The target was a DUF3368 domain-containing protein from Euryarchaeota.

Target sequence: MIVVSNTSPLIVLSNIGEFEILHRLFNKIIIPEGVAEEFGDSVPEWIEIRGVKNRILVDLLREKLHRGEAETIALAIELDADLVIIDDKAARNTAQSLGLRVTGTVGLILLAKRRGYYDEIKPVIEKLIKKGFRLSKEIIENILREAGEL

Starting binder sequence: SREFYRELLELYRAAFELAEDFYRNGRRSIAEFVSRIRGALAELERPEEDRELLRELRELLERYSGSDSPEDFQRLVREIFRILARAEEREQ

Predicted complex (target, then binder):
């Protein structure tokens, strides 16, 4: 399984102390060089850093997306990735329009619940909100309902 | 070459704009998408110099010309961009 991630999921999961779920879910993930630079810290050995060779697609995507997002999408195409992890709505829509399967930080937490890595995700969602991740009350209720916690 | 790069850029842009348009307008058919991509290929000024790229794209489009599922559309779009990416890599 080839999984490519943008910067936001790494930062957000690190900030709430849940970074390890990426390792547990996927065993290995790949990030482009632009994401590694934006993240700013060393990454564990189970995160592979790759350069993006397809500069035309990156340049085209950069017309409306940030470097990390453009490189994440281009790298995912280049590697024929099974999953791309992106939080920004515009970047998610662009990735989906190019035929990529996309999830975000909340989607990862829900997947981790389904895999049995969390007994309850409500405390994790509360940490997200406390750390500034914006979720409306309606969205929070839908997330908890999907997890069987409401 | 610079002219190959320019034509590759034009194909990338055409495919990207069509993919986004069809993503937003889910009632459009794969056959219409295939027709629009074929139109972009026909506008290339140097078909003999783009022979390998054109062959790969034409074979792909033919594989999907009778398809009508959303899953087939997503696969077609991904494969177009992978063919373009491989063509770019061969020029590097």
């Amino acid at each position: 399984m080839i999984v490519v991630s943008n910067t936001s999921p790494l930062i957000v999961l690190s900030n709430i102390g849940e970074f390890e779920i990426l390792h547990r879910l996927f065993n290995k993930i790949i990030i482009p060089e632009g994401v590694a630079e934006e993240f700013g810290d060393s990454v564990p050995e189970w995160i592979e850093i790759r350069g993006v060779k397809n500069r035309i697609l990156v340049d085209l995507l950069r017309e409306k997306l940030h470097r990390g997002e453009a490189e994440t999408i281009a790298l995912a195409i280049e590697l024929d990735a099974d999953l791309v992890i992106i939080d920004d709505k515009a970047a998610r829509n662009t990735a989906q329009s190019l035929g990529l399967r996309v999830t975000g930080t909340v989607g990862l937490i829900l997947l981790a619940k389904r895999r049995g890595y969390y007994d309850e995700i409500k405390p994790v969602i509360e940490k997200l909100i406390k750390k500034g991740f914006r979720l409306s009350k309606e969205i929070i209720e839908n997330i908890l309902r999907e997890a069987g916690e409401l | 070459s610079r002219e190959f790069y320019r034509e590759l850029l034009e194909l990338y842009r055409a495919a990207f704009e069509l993919a986004e348009d069809f993503y937003r307008n889910g009632r459009r058919s794969i056959a219409e998408f295939v027709s629009r991509i074929r139109g972009a290929l026909a506008e290339l000024e140097r078909p003999e110099e783009d022979r390998e790229l054109l062959r790969e794209l034409r074979e792909l489009l033919e594989r999907y010309s009778g398809s009508d599922s959303p899953e087939d559309f997503q696969r077609l779009v991904r494969e177009i961009f992978r063919i373009l990416a491989r063509a770019e890599e061969r020029e590097q």

All structures and binding effects described here were computed, and only experiments could confirm them.

## Mutant 1

Leu9→Glu + Ala19→Lys + Val77→Ala + Gln92→Asn was applied to the starting binder, the initial parent sequence. Leu9 had packed on target Ile56, Ala19 had grazed Ser97 and Leu98, Val77 had rested on Leu98, and Gln92 had hydrogen-bonded to the Lys53 backbone. The modelled interface deteriorated sharply. No reliable binding pose emerged, so no single swap could be blamed.

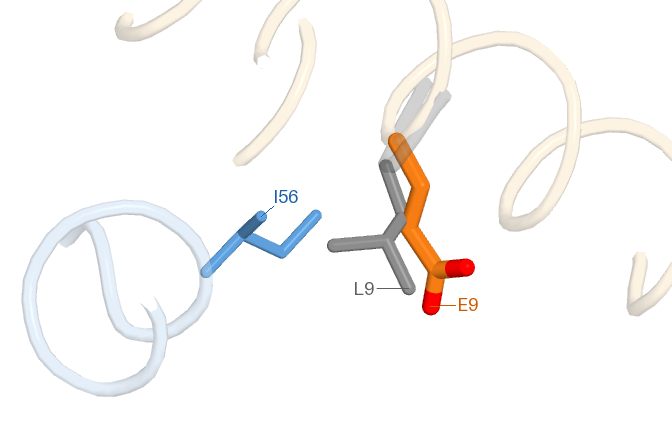
Leu9→Glu near target Ile56, with the mutant overlaid on the earlier pose (old side chain gray, new one orange, target residues blue). Dashes in these pictures mark polar contacts in a single prediction; a bond that most other predictions lack is treated as absent in the text.

## Mutant 2

Phe81→Leu + Glu88→Ala altered the binder's fourth helix. Phe81 had packed on target Leu57, Ile77 and Leu98, while Glu88 had lain against Asn54 and Ile56 and hydrogen-bonded to the Arg55 and Ile56 backbone. The pair was predicted to destabilize the complex greatly. Leu81 no longer reached Leu57, Ala88 only brushed Ile56, and binder Gln92 lost its hydrogen bond. A new bond from binder Tyr12 to target Asn54 apparently could not compensate.

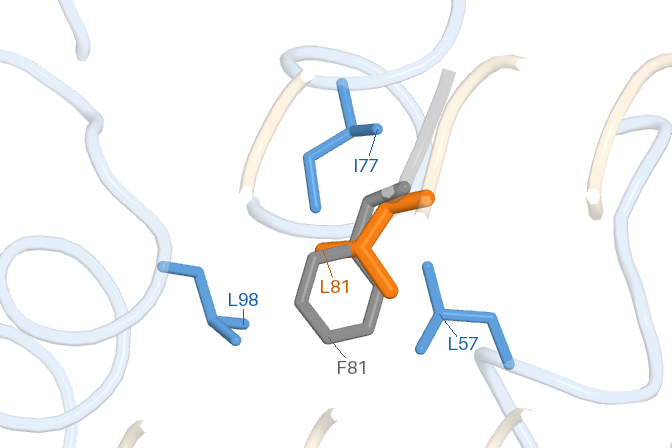
Phe81→Leu beside target Leu57, Ile77 and Leu98.

## Mutant 3

Tyr23→Asp + Glu88→Ala + Glu89→Thr + Gln92→Met touched both ends of the interface. Tyr23 had packed on target Gln96 and Ser97 and hydrogen-bonded to Gln96. Glu88 and Gln92 had bonded to target backbone, and Glu89 had sat near the like-charged Glu78. The modelled interaction became much weaker. The binder had no dependable placement, suggesting that the lost hydrogen-bonding groups outweighed any relief from repulsion.

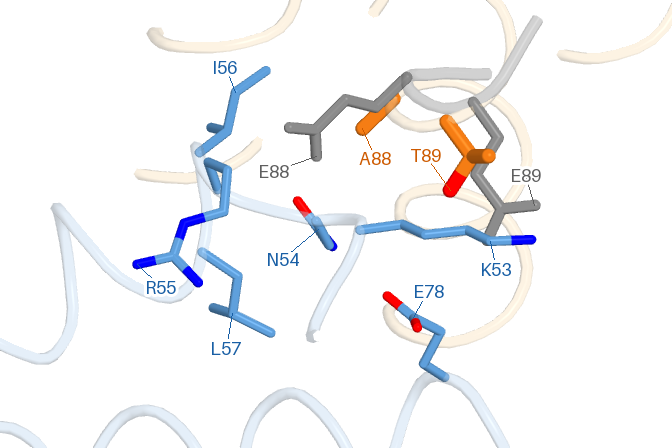
Glu88→Ala + Glu89→Thr near target Lys53 to Leu57 and Glu78.

## Mutant 4

Val77→Leu + Glu88→Thr replaced residues that had contacted target Leu98 and the Asn54 to Ile56 stretch, respectively. A large predicted destabilization followed. Leu77 still packed on Leu98 and Thr88 on Ile56, and binder Tyr12 gained a bond to target Asn54. Glu88's backbone hydrogen bonds were gone, however, which was the likelier cause.

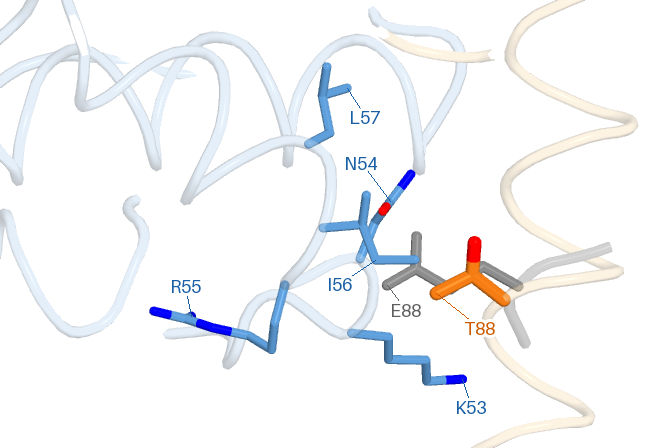
Glu88→Thr beside target Lys53 to Leu57.

## Mutant 5

In Tyr23→Arg + Val77→Tyr + Phe81→His + Glu88→Asp, the outgoing Val77 and Phe81 had shared target Leu98, while Tyr23 had bonded to Gln96 and Glu88 to the Arg55 and Ile56 backbone. The modelled interface deteriorated severely. Its geometry was too uncertain to read, although polar groups plausibly suited the hydrophobic patch poorly.

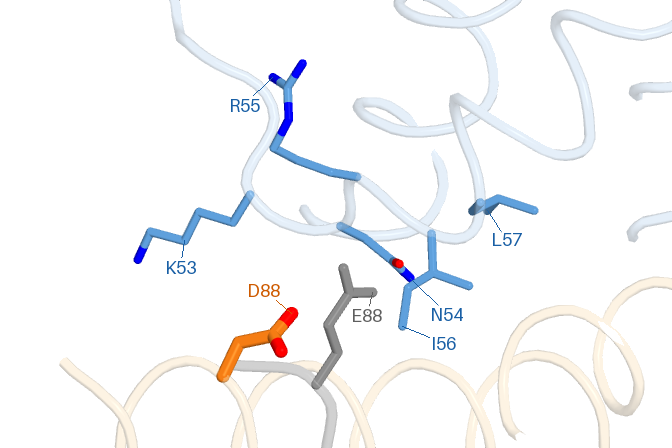
Glu88→Asp beside target Lys53 to Leu57.

## Mutant 6

Gln74→Asn + Phe81→Ile + Glu88→Phe + Glu89→Thr ran along the fourth helix. Gln74 had touched target Gly99, Phe81 the hydrophobic patch and Glu88 the Asn54 to Ile56 stretch, with Glu89 near Glu78. The modelled interaction weakened greatly. Asn74 kept its contact, Ile81 retained only Ile77, and Phe88 packed on Ile56 without hydrogen bonds. Binder Tyr5, Leu8 and Gln92 also lost their contacts, so the helices had probably shifted.

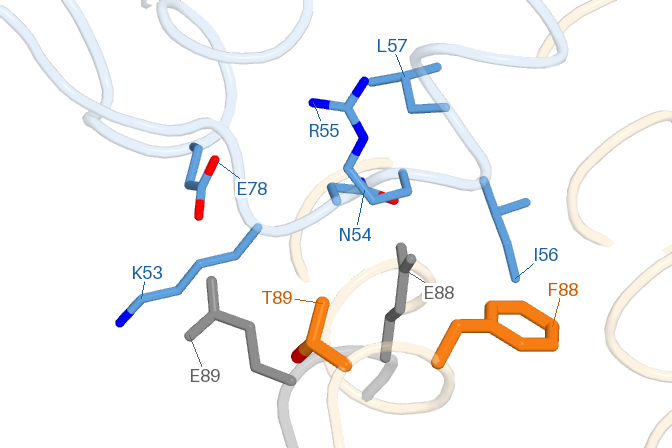
Glu88→Phe + Glu89→Thr near target Lys53 to Leu57 and Glu78.

## Mutant 7

Leu8→Asn + Ala19→Ile + Arg78→Ala + Glu89→Ile came next. Leu8 had packed on target Ile56, Ala19 had grazed Ser97 and Leu98, Arg78 had touched Gly99 and formed a salt bridge with Asp80, and Glu89 had neighboured Glu78. These swaps were predicted to destabilize the complex heavily. No credible pose remained, and the missing salt bridge was just one possible cause.

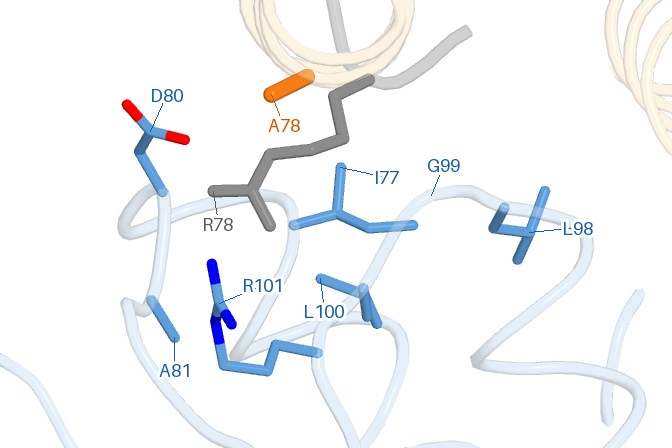
Arg78→Ala near target Ile77, Asp80 and Gly99.

## Mutant 8

Glu7→Ala + Glu20→Arg + Glu89→Ala + Gln92→Asn replaced three acids and an amide. Glu7 had lacked a steady partner, Glu20 had paired with target Lys64, Glu89 had lain near Glu78, and Gln92 had bonded to Lys53. The modelled interface became far poorer. Arg20 put a positive charge beside Lys64, probably turning attraction into repulsion, and Asn92 scarcely reached Lys53.

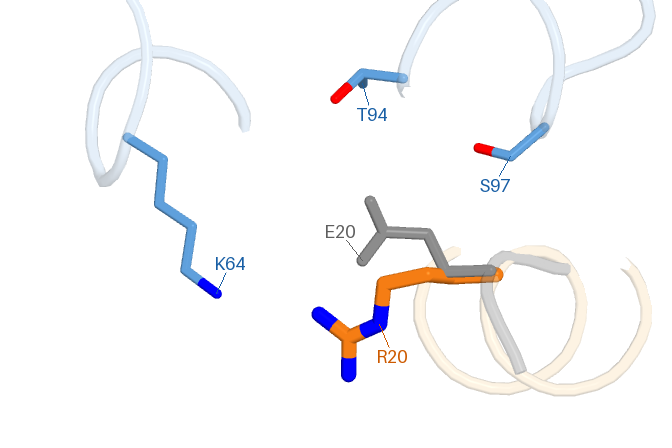
Glu20→Arg near target Lys64, Thr94 and Ser97.

## Mutant 9

Gly39→Glu + Gln74→Arg changed a second-helix residue without steady target contact and one that had packed on target Gly99. The modelled interaction got stronger, and this mutant became the parent sequence. Arg74 still packed on Gly99 and Glu39 found no partner, so their contacts did not explain the gain. Replacing a flexible glycine may have steadied the helix.

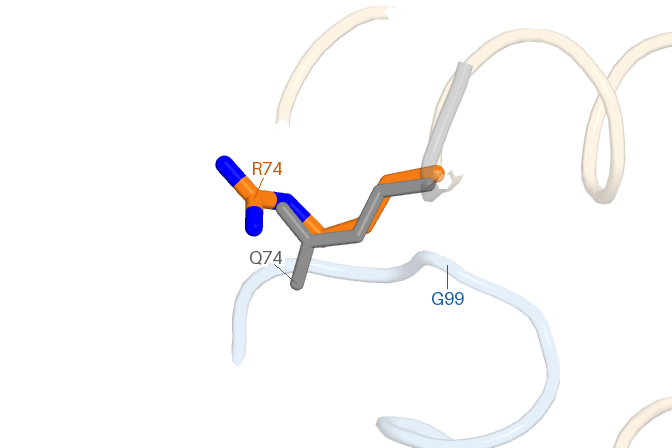
Gln74→Arg beside target Gly99.

## Mutant 10

Tyr12→Val + Ala19→Trp altered the first helix. In the new parent sequence, Tyr12 had hydrogen-bonded to target Asn54 and packed on it, Ile56 and Leu57, while Ala19 had grazed Ser97 and Leu98. The predicted complex was greatly destabilized. No pose could be trusted, but valine may have left a gap while tryptophan crowded its neighbours.

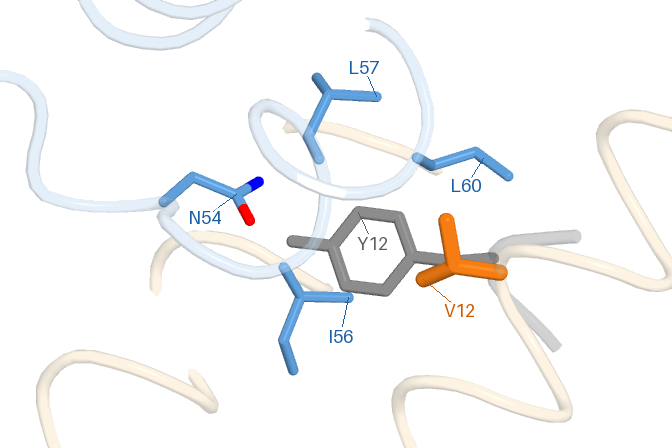
Tyr12→Val near target Asn54, Ile56, Leu57 and Leu60.

## Mutant 11

In Tyr23→Val + Glu89→Ala, the tyrosine had covered target Asn93, Gln96 and Ser97 and bonded to Gln96, whereas the glutamate had only brushed Lys53. The modelled interface deteriorated markedly. Val23 reached Ser97 alone, Ala89 had no steady contact, and binder Arg78 and Arg82 lost packing. The missing ring and hydroxyl probably mattered most.

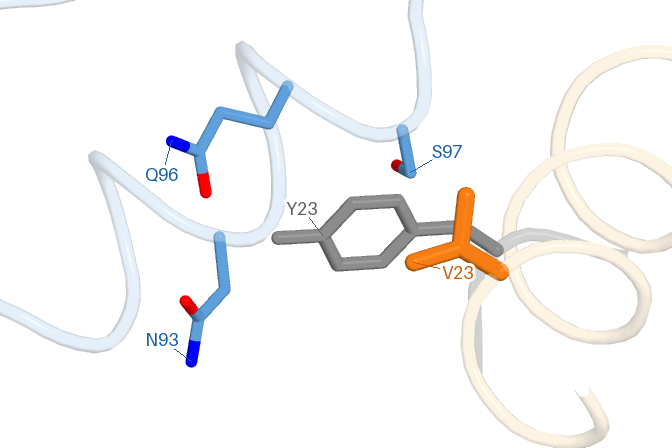
Tyr23→Val beside target Asn93, Gln96 and Ser97.

## Mutant 12

Tyr12→Trp + Phe81→Arg + Arg82→His + Glu88→Ser involved four contacting residues. Tyr12 and Glu88 had engaged the target around Asn54 and Ile56, Phe81 had packed on Leu57 and Leu98, and Arg82 on Ile77 and Asp80. The modelled interaction was far weaker. A convincing pose was lacking, and placing a charge between two target leucines was one plausible reason.

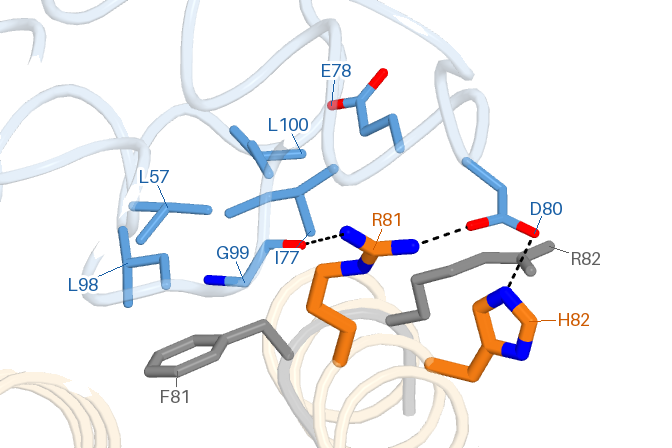
Phe81→Arg + Arg82→His near target Leu57, Ile77, Asp80 and Leu98.

## Mutant 13

Leu9→Glu + Arg28→Tyr + Glu49→Gly + Ala85→Gly included two loop positions without steady contacts. Leu9 had by now only grazed target Ile56, and Ala85 had packed on Asn54. The set was predicted to stabilize the complex and became the parent sequence. Glu9 packed on Ile56, Gly85 scarcely touched Asn54, and binder Glu89 again approached target Glu78. These contacts gave no clear explanation, but Glu9, also present in mutant 1, was evidently tolerable here.

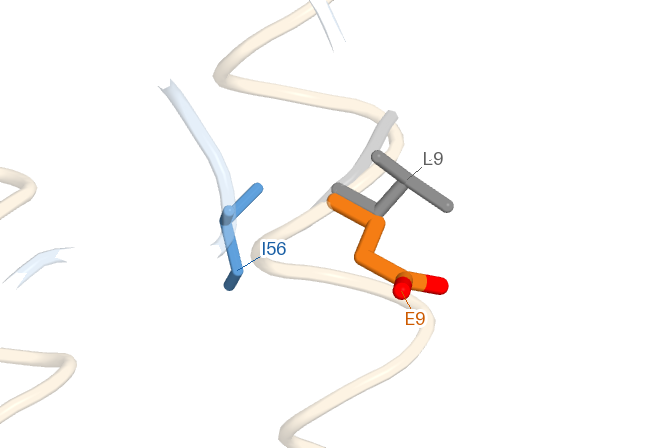
Leu9→Glu beside target Ile56.

## Mutant 14

Tyr5→Phe + Arg13→Lys + Ala19→Ser + Tyr23→Gln spanned the first helix. Tyr5 had packed on target Ile56, Arg13 had touched Leu60 and paired with Glu63, and Ala19 and Tyr23 had faced the Ser97 region. The modelled interface deteriorated substantially. Phe5 kept its packing and Ser19 grazed Ser97, but Lys13 lost the salt bridge. Gln23 bonded to the Gln96 backbone yet packed only on Ser97. Similar polarity apparently did not replace the original shapes.

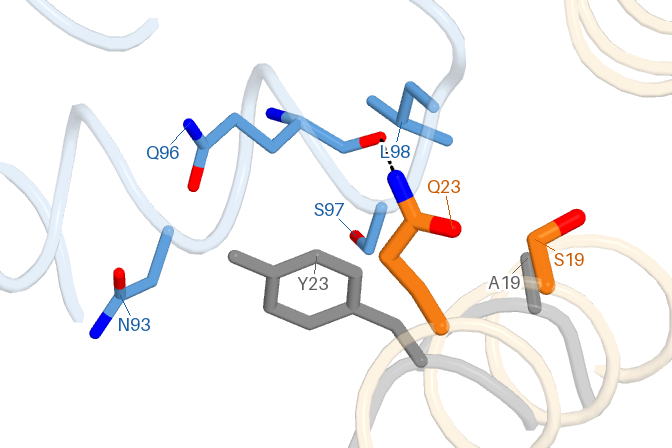
Tyr23→Gln + Ala19→Ser near target Asn93, Gln96, Ser97 and Leu98.

## Mutant 15

Leu8→His + Glu20→Asp + Arg78→Lys + Glu88→Asp preserved three charges. Leu8 had packed on target Ile56, Glu20 had paired with Lys64, and Glu88 had bonded to backbone. Arg78 had paired with Asp80, packed on Ile77, Gly99 and Leu100, and bonded to the Gly99 backbone. A large destabilization was predicted. His8 only brushed Ile56, Asp20 missed Lys64, Lys78 kept just its salt bridge, and Asp88 lost the hydrogen bonds. Reach therefore seemed to matter alongside charge.

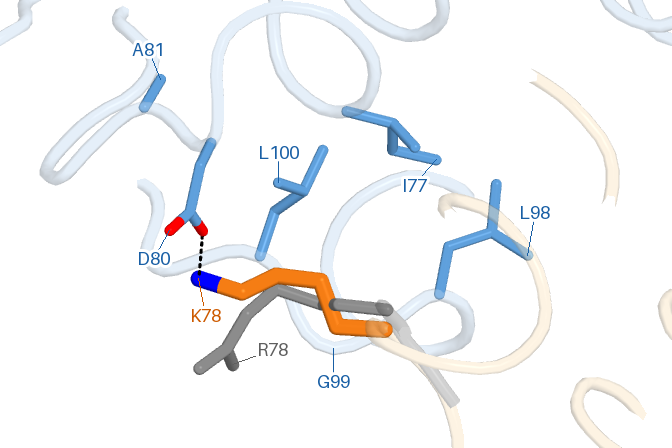
Arg78→Lys near target Ile77, Asp80, Gly99 and Leu100.

## Mutant 16

Ala19→Trp + Val77→Ala enlarged a residue that had grazed target Ser97 and Leu98 and shrank one that had packed on Leu98. The modelled interaction got weaker. Trp19 packed on both target residues and bonded to the Ser97 backbone, while Ala77 barely reached Leu98. Binder Phe16 gained target Leu57 but lost Thr94 and Leu98, suggesting displacement by the indole ring.

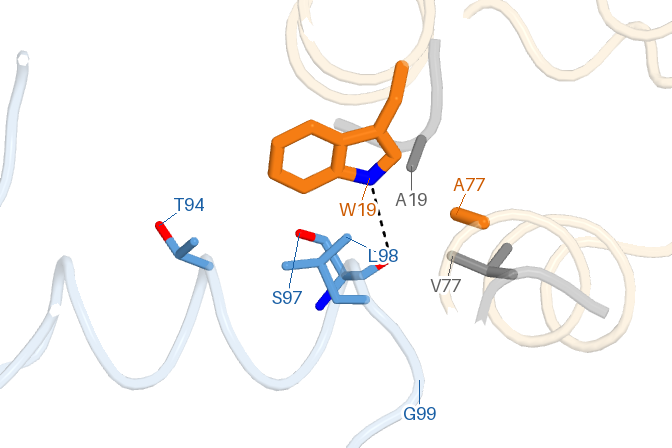
Ala19→Trp + Val77→Ala near target Thr94, Ser97, Leu98 and Gly99.

## Mutant 17

Ala19→Trp + Glu48→Gly paired the same swap beside target Ser97 and Leu98 with one at a loop residue lacking steady contacts. The modelled interface deteriorated strongly. Trp19 packed on Ser97 and Leu98, but binder Phe16 again lost Thr94 and Leu98, and binder Tyr23 lost Asn93. Crowding probably contributed, perhaps alongside a looser loop.

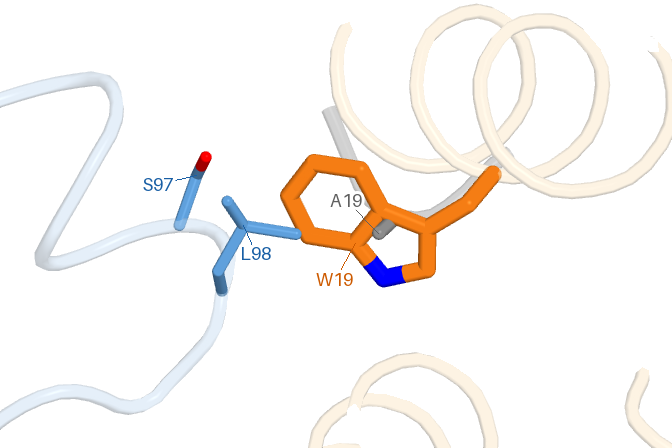
Ala19→Trp beside target Ser97 and Leu98.

## Mutant 18

Ala19→Trp + Ile80→Leu combined the swap near target Ser97 and Leu98 with one at a fourth-helix residue lacking a target partner. It was predicted to destabilize the complex. Trp19 took over target Thr94 and Leu98 from binder Phe16, and binder Tyr23 lost its bond to Gln96. Despite new contacts from binder Tyr12, Arg74 and Arg78, tryptophan seemed to compete with better-placed neighbours.

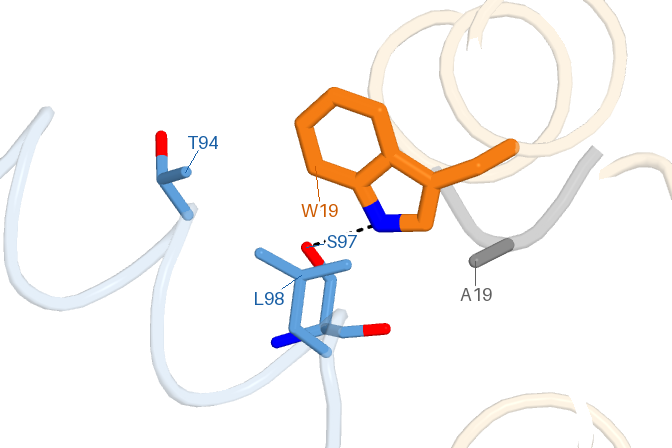
Ala19→Trp beside target Thr94, Ser97 and Leu98.

## Final design and target preferences

Mutant 13 was the best overall, with a confidently modelled interface much improved over the start. It carried Leu9→Glu + Arg28→Tyr + Gly39→Glu + Glu49→Gly + Gln74→Arg + Ala85→Gly, none of which was tested alone.

Final binder sequence: SREFYRELEELYRAAFELAEDFYRNGRYSIAEFVSRIREALAELERPEGDRELLRELRELLERYSGSDSPEDFRRLVREIFRILGRAEEREQ

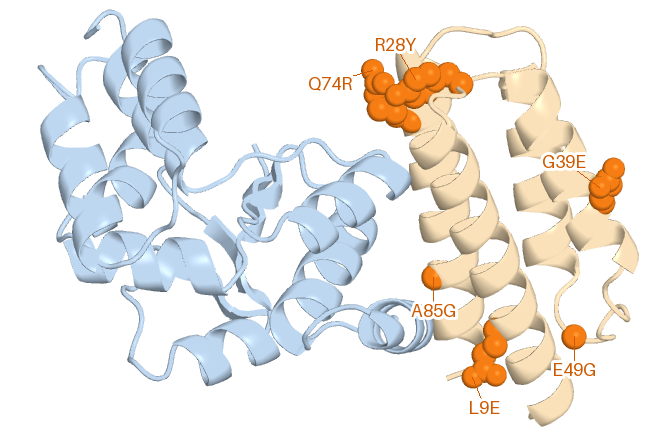
The final complex, with the target pale blue, the binder pale orange and side chains that differ from the start as orange spheres.

The predictions favored a hydrophobic centre supplied by the binder's first and fourth helices. Tyr5, Leu8 and Tyr12 covered target Ile56, Phe16 lay on Leu60, Leu61, Thr94 and Leu98, Val77 on Leu98, and Phe81 on Leu57 and Leu98. Around this centre, they favored long polar side chains: Glu88 for the target's Arg55 and Ile56 backbone, Glu20 for Lys64, Arg13 for Glu63, Arg78 and Arg82 for Asp80, and Tyr23 for Gln96.

Because swaps always came in groups, the preference at any one position remained an inference. Every mutant that replaced Glu88, Phe81 or Tyr23 was predicted to bind much more weakly. The predictions also argued against shortening the charged side chains, placing a positive charge opposite target Lys64, and adding bulk at binder position 19, where alanine left room for Phe16.